Mutations in a minibinder against a Microscilla sensor-regulator

The target is a sensor-regulator from Microscilla, possibly a single domain of the full protein. Its sequence is: MMVIDDDDINCMIINELLKNWSLHTVFVNSAEEAIEKISQAPQSIDLVLMDIHLPNISGIEATQLLRQQYALTVPIIALTADAMKGTRTSMMEAGMDDVLLKPLKPTTFHQTVGYYIQQRLNDRKINTN

The site combines a helical face of hydrophobic and acidic side chains with an aspartate-rich loop and a stretch containing proline and leucine. The binder is an 84-residue helical miniprotein that starts as: MRRAFNIRKAMKAVARFFEAFFGGEDFSEEYRQMFYRIAYASPSEAERELEELIEEMSEEPDDPDLAFIARLLRQILERAKEQQ

Predicted complex (target, then binder):
Amino acid sequence: MMVIDDDDINCMIINELLKNWSLHTVFVNSAEEAIEKISQAPQSIDLVLMDIHLPNISGIEATQLLRQQYALTVPIIALTADAMKGTRTSMMEAGMDDVLLKPLKPTTFHQTVGYYIQQRLNDRKINTN
Amino acid sequence: MRRAFNIRKAMKAVARFFEAFFGGEDFSEEYRQMFYRIAYASPSEAERELEELIEEMSEEPDDPDLAFIARLLRQILERAKEQQ
């Protein structure tokens, strides 16, 4: 899984939320770094947590690039403090699969992330057969 | 990546997180005040007060949400020590 957030505090919080999940997690601090890593090894990533407010390239723009230019199909979950409905519509139009509101409550985080990880594992099982 | 760790920002984030979980409970105001006091303390005072706060929280009943907050505080303390 990849987490894209320029805030070291958010990354620390997410790392603690994932501590007991036995997941290999890559943290990157910019959309540019994320796109580079994904373009070089797209099969190494099963899920993306994308912060919306990133320097230079926003999380919405990064998602559009990953979906349209790099044909990335894995689930992308937006992380945002903004609960406005227009913002949610823009995220879904960009190709995001879901939205998590900050602060990230453990129950909601685990339910949402767990759902998409399970779906991804099921898809990989089907594809390998 | 080596980035300067911002204890003030970290403690404010924990305070907001704590408010979301415990904002209506009687004990929450005391902890909230401690988080903000640590956020605005000098680096050496912040480390010492953070150690004391973590020890105090370890005396609370086993609450999974309090335990999660305590783990965040330990991560903040470790990163603050790495800045020395």

All structures and mutation effects described here are computed, not measured. Each step mutates the parent sequence, meaning the best design so far, and only improvements are carried forward.

Step 1 makes F68M and R71Y in binder helix 4, and the variant is a weaker predicted binder than the parent sequence. Binder F68 originally rests against target E16, L17 and P106, while binder R71 forms a salt bridge with target E16. The variant cannot be placed reliably on the target. Losing the ring, the charge or both could be responsible.

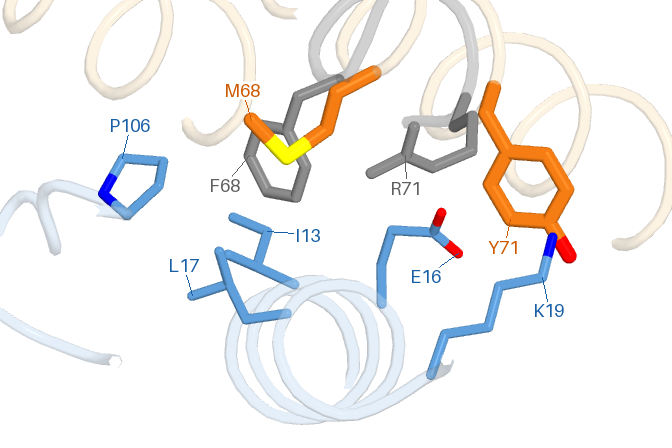
F68M and R71Y near target I13, E16, L17, K19 and P106, with old side chains gray, new ones orange and target residues blue. Dashes in these pictures mark polar contacts in a single prediction; some don't hold up in repeat predictions, and the text doesn't count them.

Step 2 pairs M1L with F68Q, and predicted affinity goes down. Binder M1, in a loop, has no persistent contact, whereas F68Q puts a polar amide where a ring covered target L17 and P106. That makes F68Q the likelier cause, although the variant's binding geometry is uncertain.

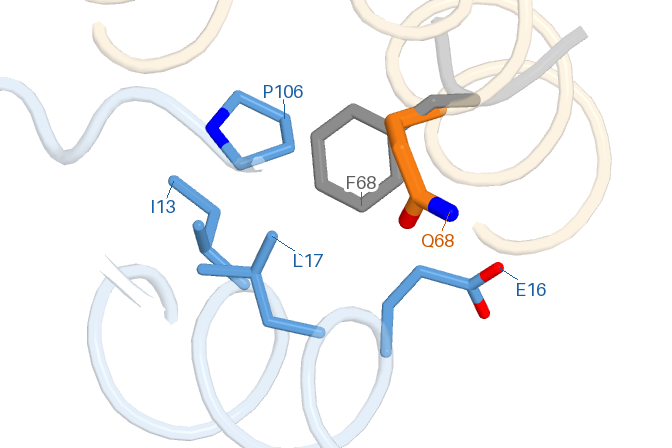
F68Q with target I13, E16, L17 and P106.

In step 3, with F5Y and K9M in place, the binder is predicted to underperform the parent sequence. Binder F5, in the N-terminal loop, and K9, in helix 1, both lie against target I9, and the lysine also pairs with target D7. Methionine cannot keep that salt bridge, and tyrosine adds a hydroxyl at a hydrophobic contact. No dependable complex emerges to show which matters.

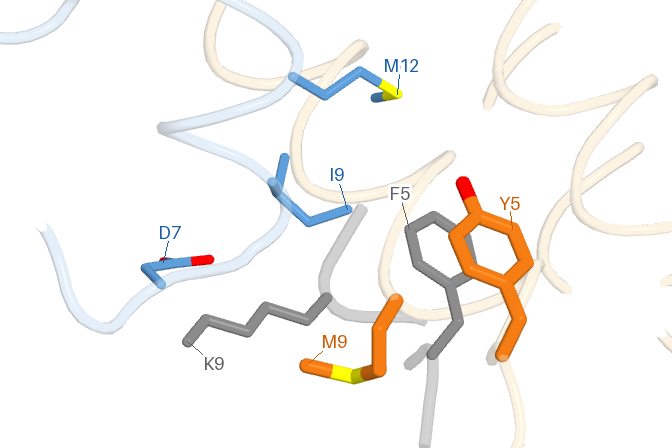
K9M and F5Y with target D7, I9 and M12.

Step 4 combines K9N, F68H and Q75L, and the modelled grip on the target loosens. Asparagine removes the charge facing target D7, histidine offers target L17 a smaller, more polar ring, and leucine replaces the helix 4 glutamine beside target M12. The new contacts are unresolved, and no single mutation can be blamed.

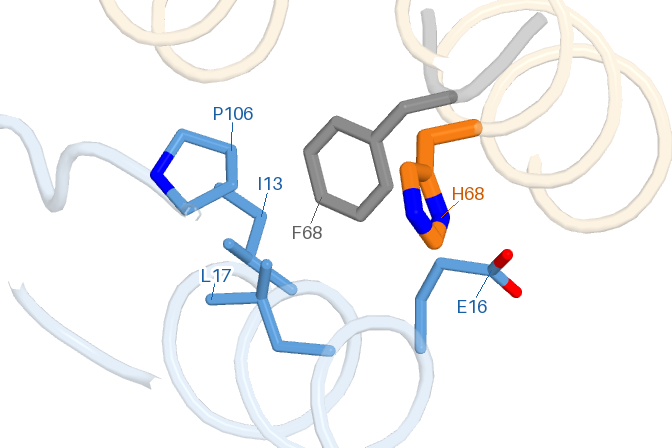
F68H with target I13, E16, L17 and P106.

Step 5 makes Q75T alone, giving a stronger predicted binder. Threonine keeps the contact with target M12 and adds a hydrogen bond to target E16, while binder A10 loses contact with target I9. A short side chain bearing both a methyl and a hydroxyl plausibly suits a spot between a methionine and a carboxylate. Q75T joins the parent sequence.

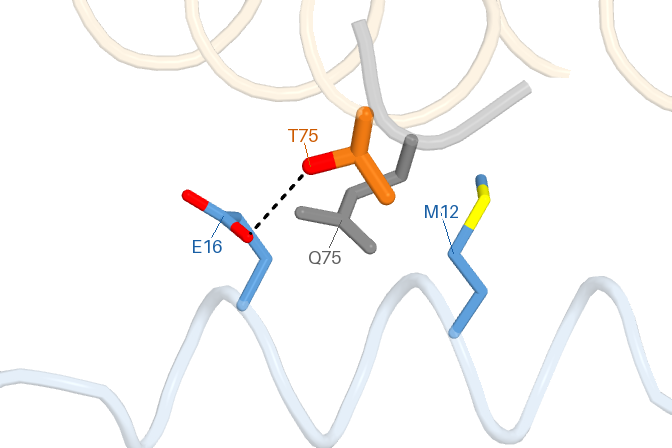
Q75T with target M12 and E16.

Step 6 introduces K9R, A70I and R71G, and predicted affinity goes up. Binder R9 keeps the lysine's salt bridge to target D7 and its contact with target I9. In helix 4, position 70 stays off the interface, and G71 gives up the salt bridge to target E16, now only grazing it. Elsewhere, binder R2 reaches target N29, and binder R3 settles against target D7 and forms a backbone hydrogen bond with target D6. These loop contacts may outweigh the lost bridge, but their cause is not isolated. All three mutations are carried forward.

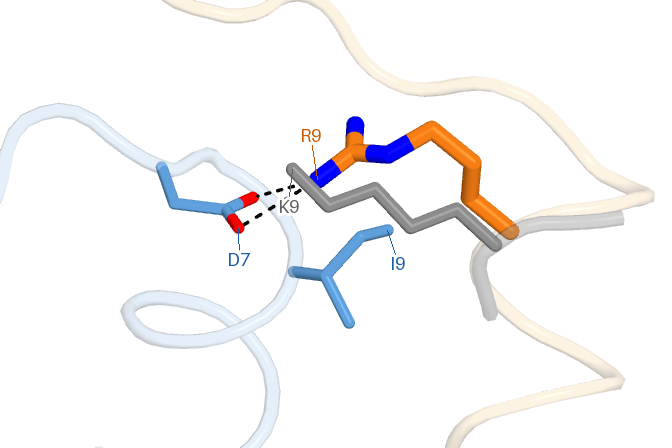
K9R with target D7 and I9.

With R2N and I76N in place in step 7, the binder is expected to fall far short of the parent sequence. The mutations shorten the loop side chain lying on target N29 and turn the helix 4 contact with target M12 polar. An amide is probably a poor partner for methionine, but the variant has no trustworthy placement and either change could contribute.

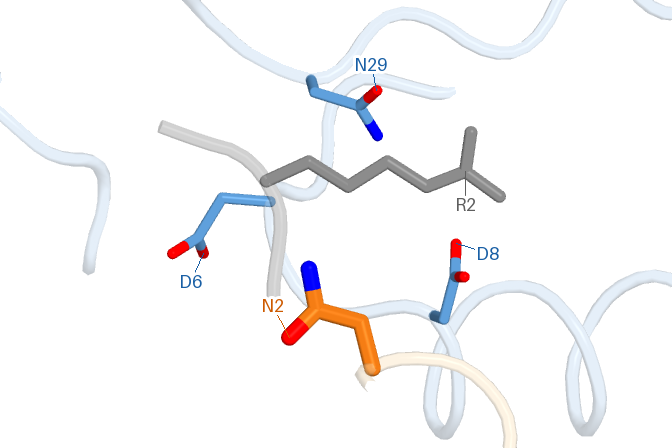
R2N with target D6, D8 and N29, the variant laid onto the earlier design's pose.

Step 8 makes F17W and T75I, and the predicted grip loosens sharply. In helix 1, tryptophan meets target I13, P103 and L104 as phenylalanine did, and isoleucine still touches target M12. Binder A10 regains target I9, but binder R3 loses a backbone hydrogen bond with target D8. The bulkier side chains may shift the binder, though such similar contacts do not fully explain so large a drop.

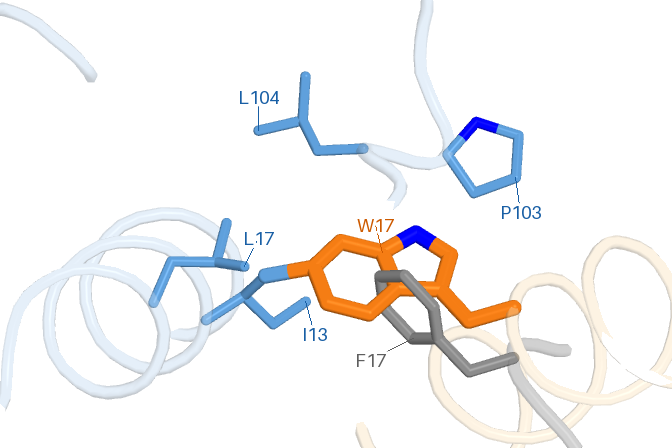
F17W with target I13, L17, P103 and L104.

Step 9 brings N6D and A46Q, and the variant is computed to be a stronger binder. Binder loop position 6 only brushes target I9 before and after, and position 46, in helix 3, makes no lasting contact. The contacts do not explain the gain. Both mutations enter the parent sequence.

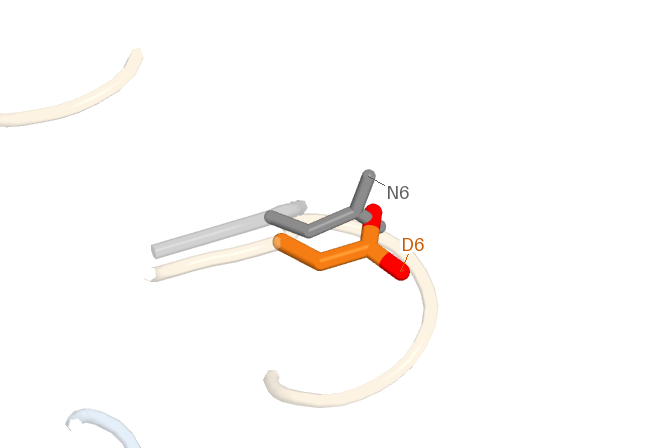
N6D on the binder, with no target residue close enough to draw.

Step 10 makes A4G and I76K, and predicted affinity drops steeply. Binder A4 had only skimmed target D8, though glycine could make its loop more flexible. Lysine brings a charge to the hydrophobic contact with target M12. The bound arrangement is uncertain, but together with step 7 this suggests that binder position 76 prefers a nonpolar side chain.

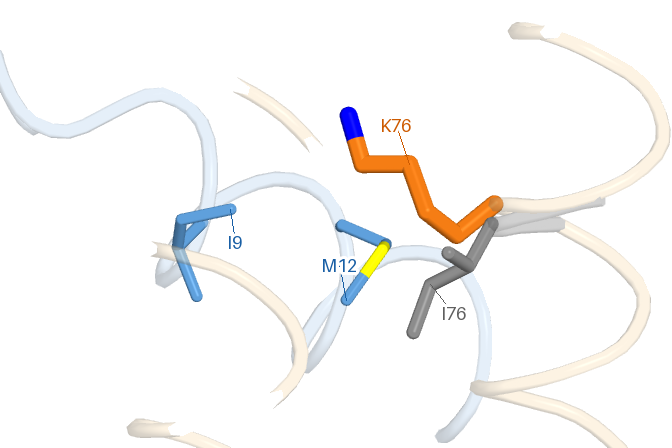
I76K with target I9 and M12.

In step 11, with R2N alone, the binder is predicted to underperform the parent sequence. By now binder R2 lies against target D8 and N29 and forms a salt bridge with the aspartate. Asparagine retains only the contact with target N29, so losing the hold on target D8 is the likely cost. The decline is milder than in step 7, hinting that I76N contributed there, although the parent sequences differ.

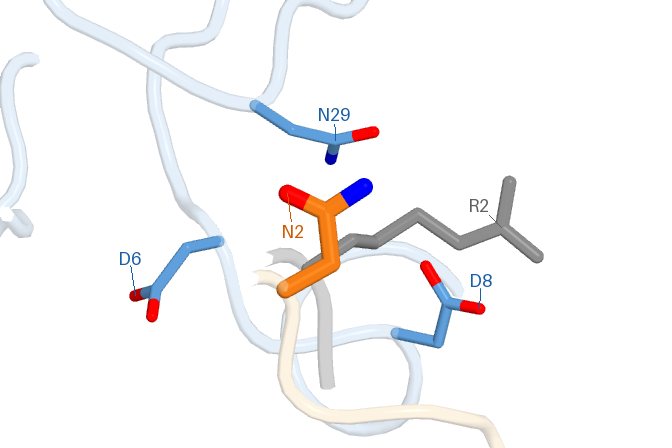
R2N with target D6, D8 and N29.

Step 12 pairs F5A with A10I, and the modelled grip loosens greatly. Binder F5 had covered target I9 and made a backbone hydrogen bond to target D8, whereas alanine merely grazes that aspartate. In helix 1, I10 firms up faint contacts with target I9 and M12, and binder F21 gains target K105. However, binder R2 loses its salt bridge and its contact with target N29, and binder R3 loses its backbone bond to target D6. Extra helix packing apparently cannot make up for a dislodged loop.

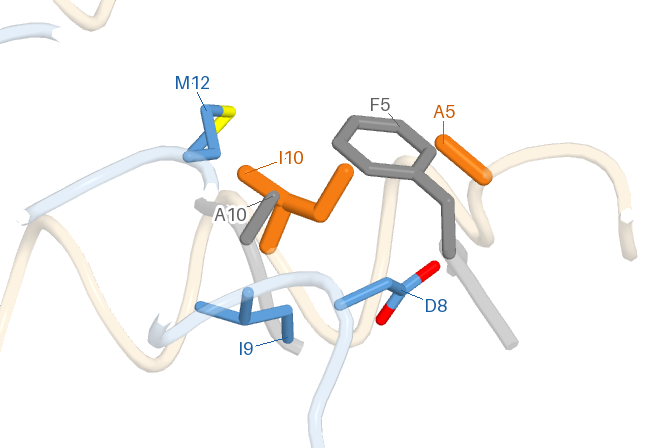
F5A and A10I with target D8, I9 and M12.

Step 13 tries F5Y and A10M, giving a far weaker predicted binder. Methionine sits against target I9 and M12, and binder F21 again reaches target K105, but tyrosine holds no stable contact. Binder R2 and R3 suffer the same losses as in step 12. A larger residue at binder position 10 might crowd the loop away from target I9, though both steps also remove binder F5.

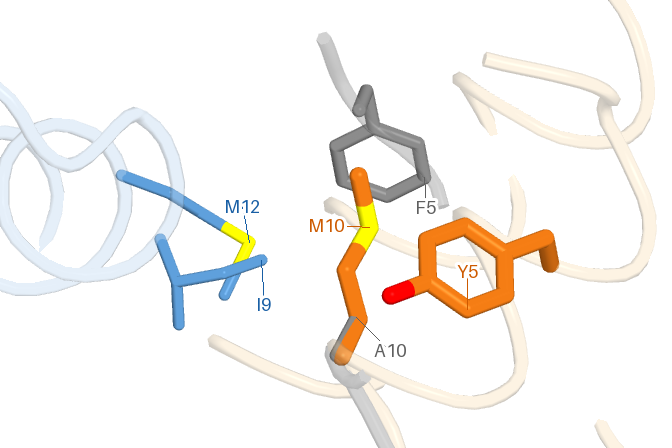
F5Y and A10M with target I9 and M12, the old binder laid onto the new pose.

Step 14 makes A67R in helix 4, and predicted affinity stays about the same. Like alanine, arginine hardly reaches target E16, and no salt bridge forms despite the opposite charges. The mutation is not kept.

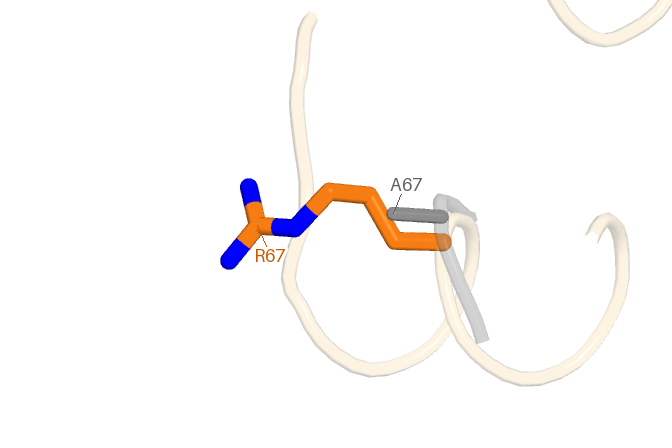
A67R on the binder, with no target residue near enough to show.

With F5Y and R9F in place in step 15, the binder is expected to trail the parent sequence by a wide margin. Tyrosine lies on target M12 instead of I9, without the backbone bond to target D8. Binder F9 cannot pair with target D7 and scarcely meets target I9. Binder R2 and R3 again lose their links to target D8, N29 and D6, suggesting that positions 5 and 9 help seat the binder's loop.

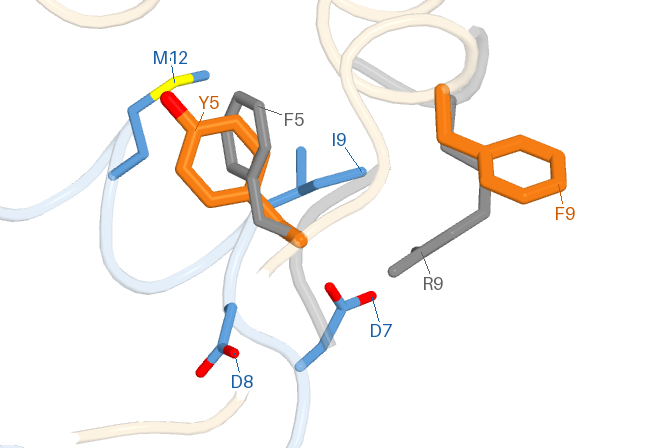
F5Y and R9F with target D7, D8, I9 and M12.

Step 16 makes D6T and F17Y in the binder, and the predicted grip tightens. Threonine remains at the fringe of target I9. Tyrosine preserves the ring's contacts with target I13, P103 and L104 and adds a hydrogen bond to the L104 backbone, while binder F21 gains target K105. The new bond is a plausible explanation, but F17Y is not tested alone. Both mutations are carried forward.

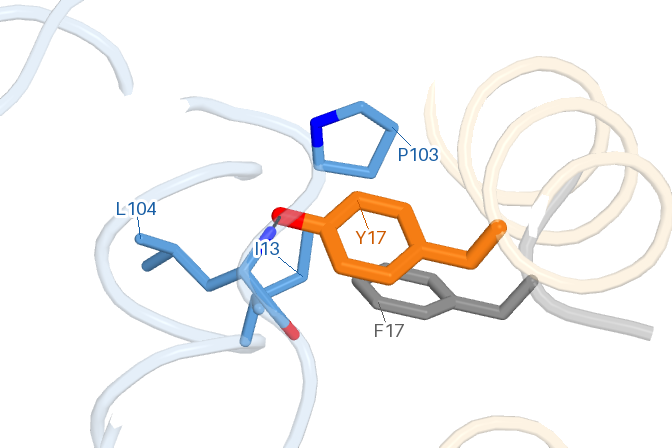
F17Y with target I13, P103 and L104.

Step 17 combines R2N and E29P, and the variant is predicted to be about as effective a binder as the parent sequence. Binder position 29, in helix 2, stays away from the target. Binder N2 lacks the arginine's salt bridge but here hydrogen bonds to target D8 and N29, which may compensate in a way it did not in step 11. Neither mutation is kept.

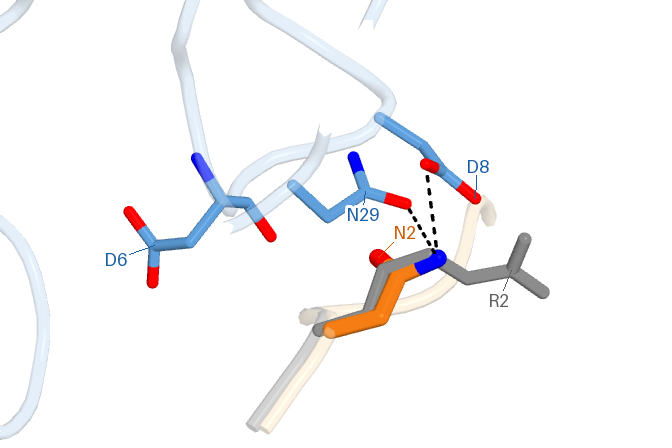
R2N with target D6, D8 and N29.

Step 18 makes R16K and I76V, and predicted affinity is essentially unchanged. Binder position 16, in helix 1, has no regular contact with either side chain. Valine reaches target M12 less well than isoleucine but remains nonpolar, which may be why this variant fares better than those with asparagine or lysine there. The parent sequence stands.

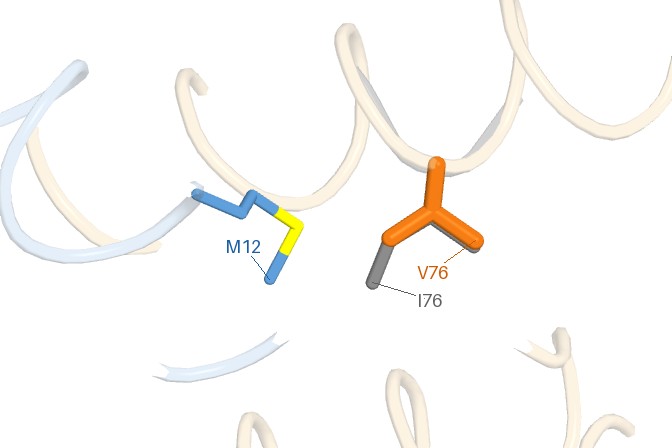
I76V with target M12.

The best design comes from step 16 and differs from the start by N6T, K9R, F17Y, A46Q, A70I, R71G and Q75T. It has a confidently modelled interface and is predicted to bind far better than the starting design. Its sequence is: MRRAFTIRRAMKAVARYFEAFFGGEDFSEEYRQMFYRIAYASPSEQERELEELIEEMSEEPDDPDLAFIIGLLRTILERAKEQQ

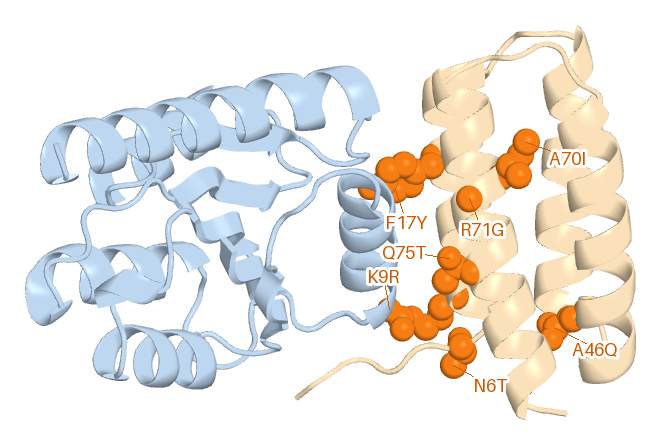
The final complex, with the target pale blue, the binder pale orange and side chains that differ from the start as orange spheres.

The predictions favor a binder whose N-terminal loop lies along the target's acidic stretch. Binder R3 pairs its backbone with target D6 and D8, binder R3 and R9 form salt bridges with target D7, and binder R2 bridges to target D8, where hydrogen bonds may substitute. Binder F5 covers target I9, with a small alanine nearby at binder position 10.

Across the rest of the site they favor aromatic and aliphatic packing. Binder Y17 meets target I13, P103 and L104, with its hydroxyl available to the target backbone. Binder A20 meets target P103, binder F21 covers target K105 and P106, and binder F68 covers target E16, L17 and P106. Binder L72, a compact T75 and a nonpolar residue at 76 gather around target M12. A salt bridge to target E16 appears dispensable.

The predictions disfavor replacing binder F5 or F68, removing the positive charge at 9, enlarging 10, making 76 polar, or combining tryptophan at 17 with isoleucine at 75. These cautions come from combined mutations, so each is an inference.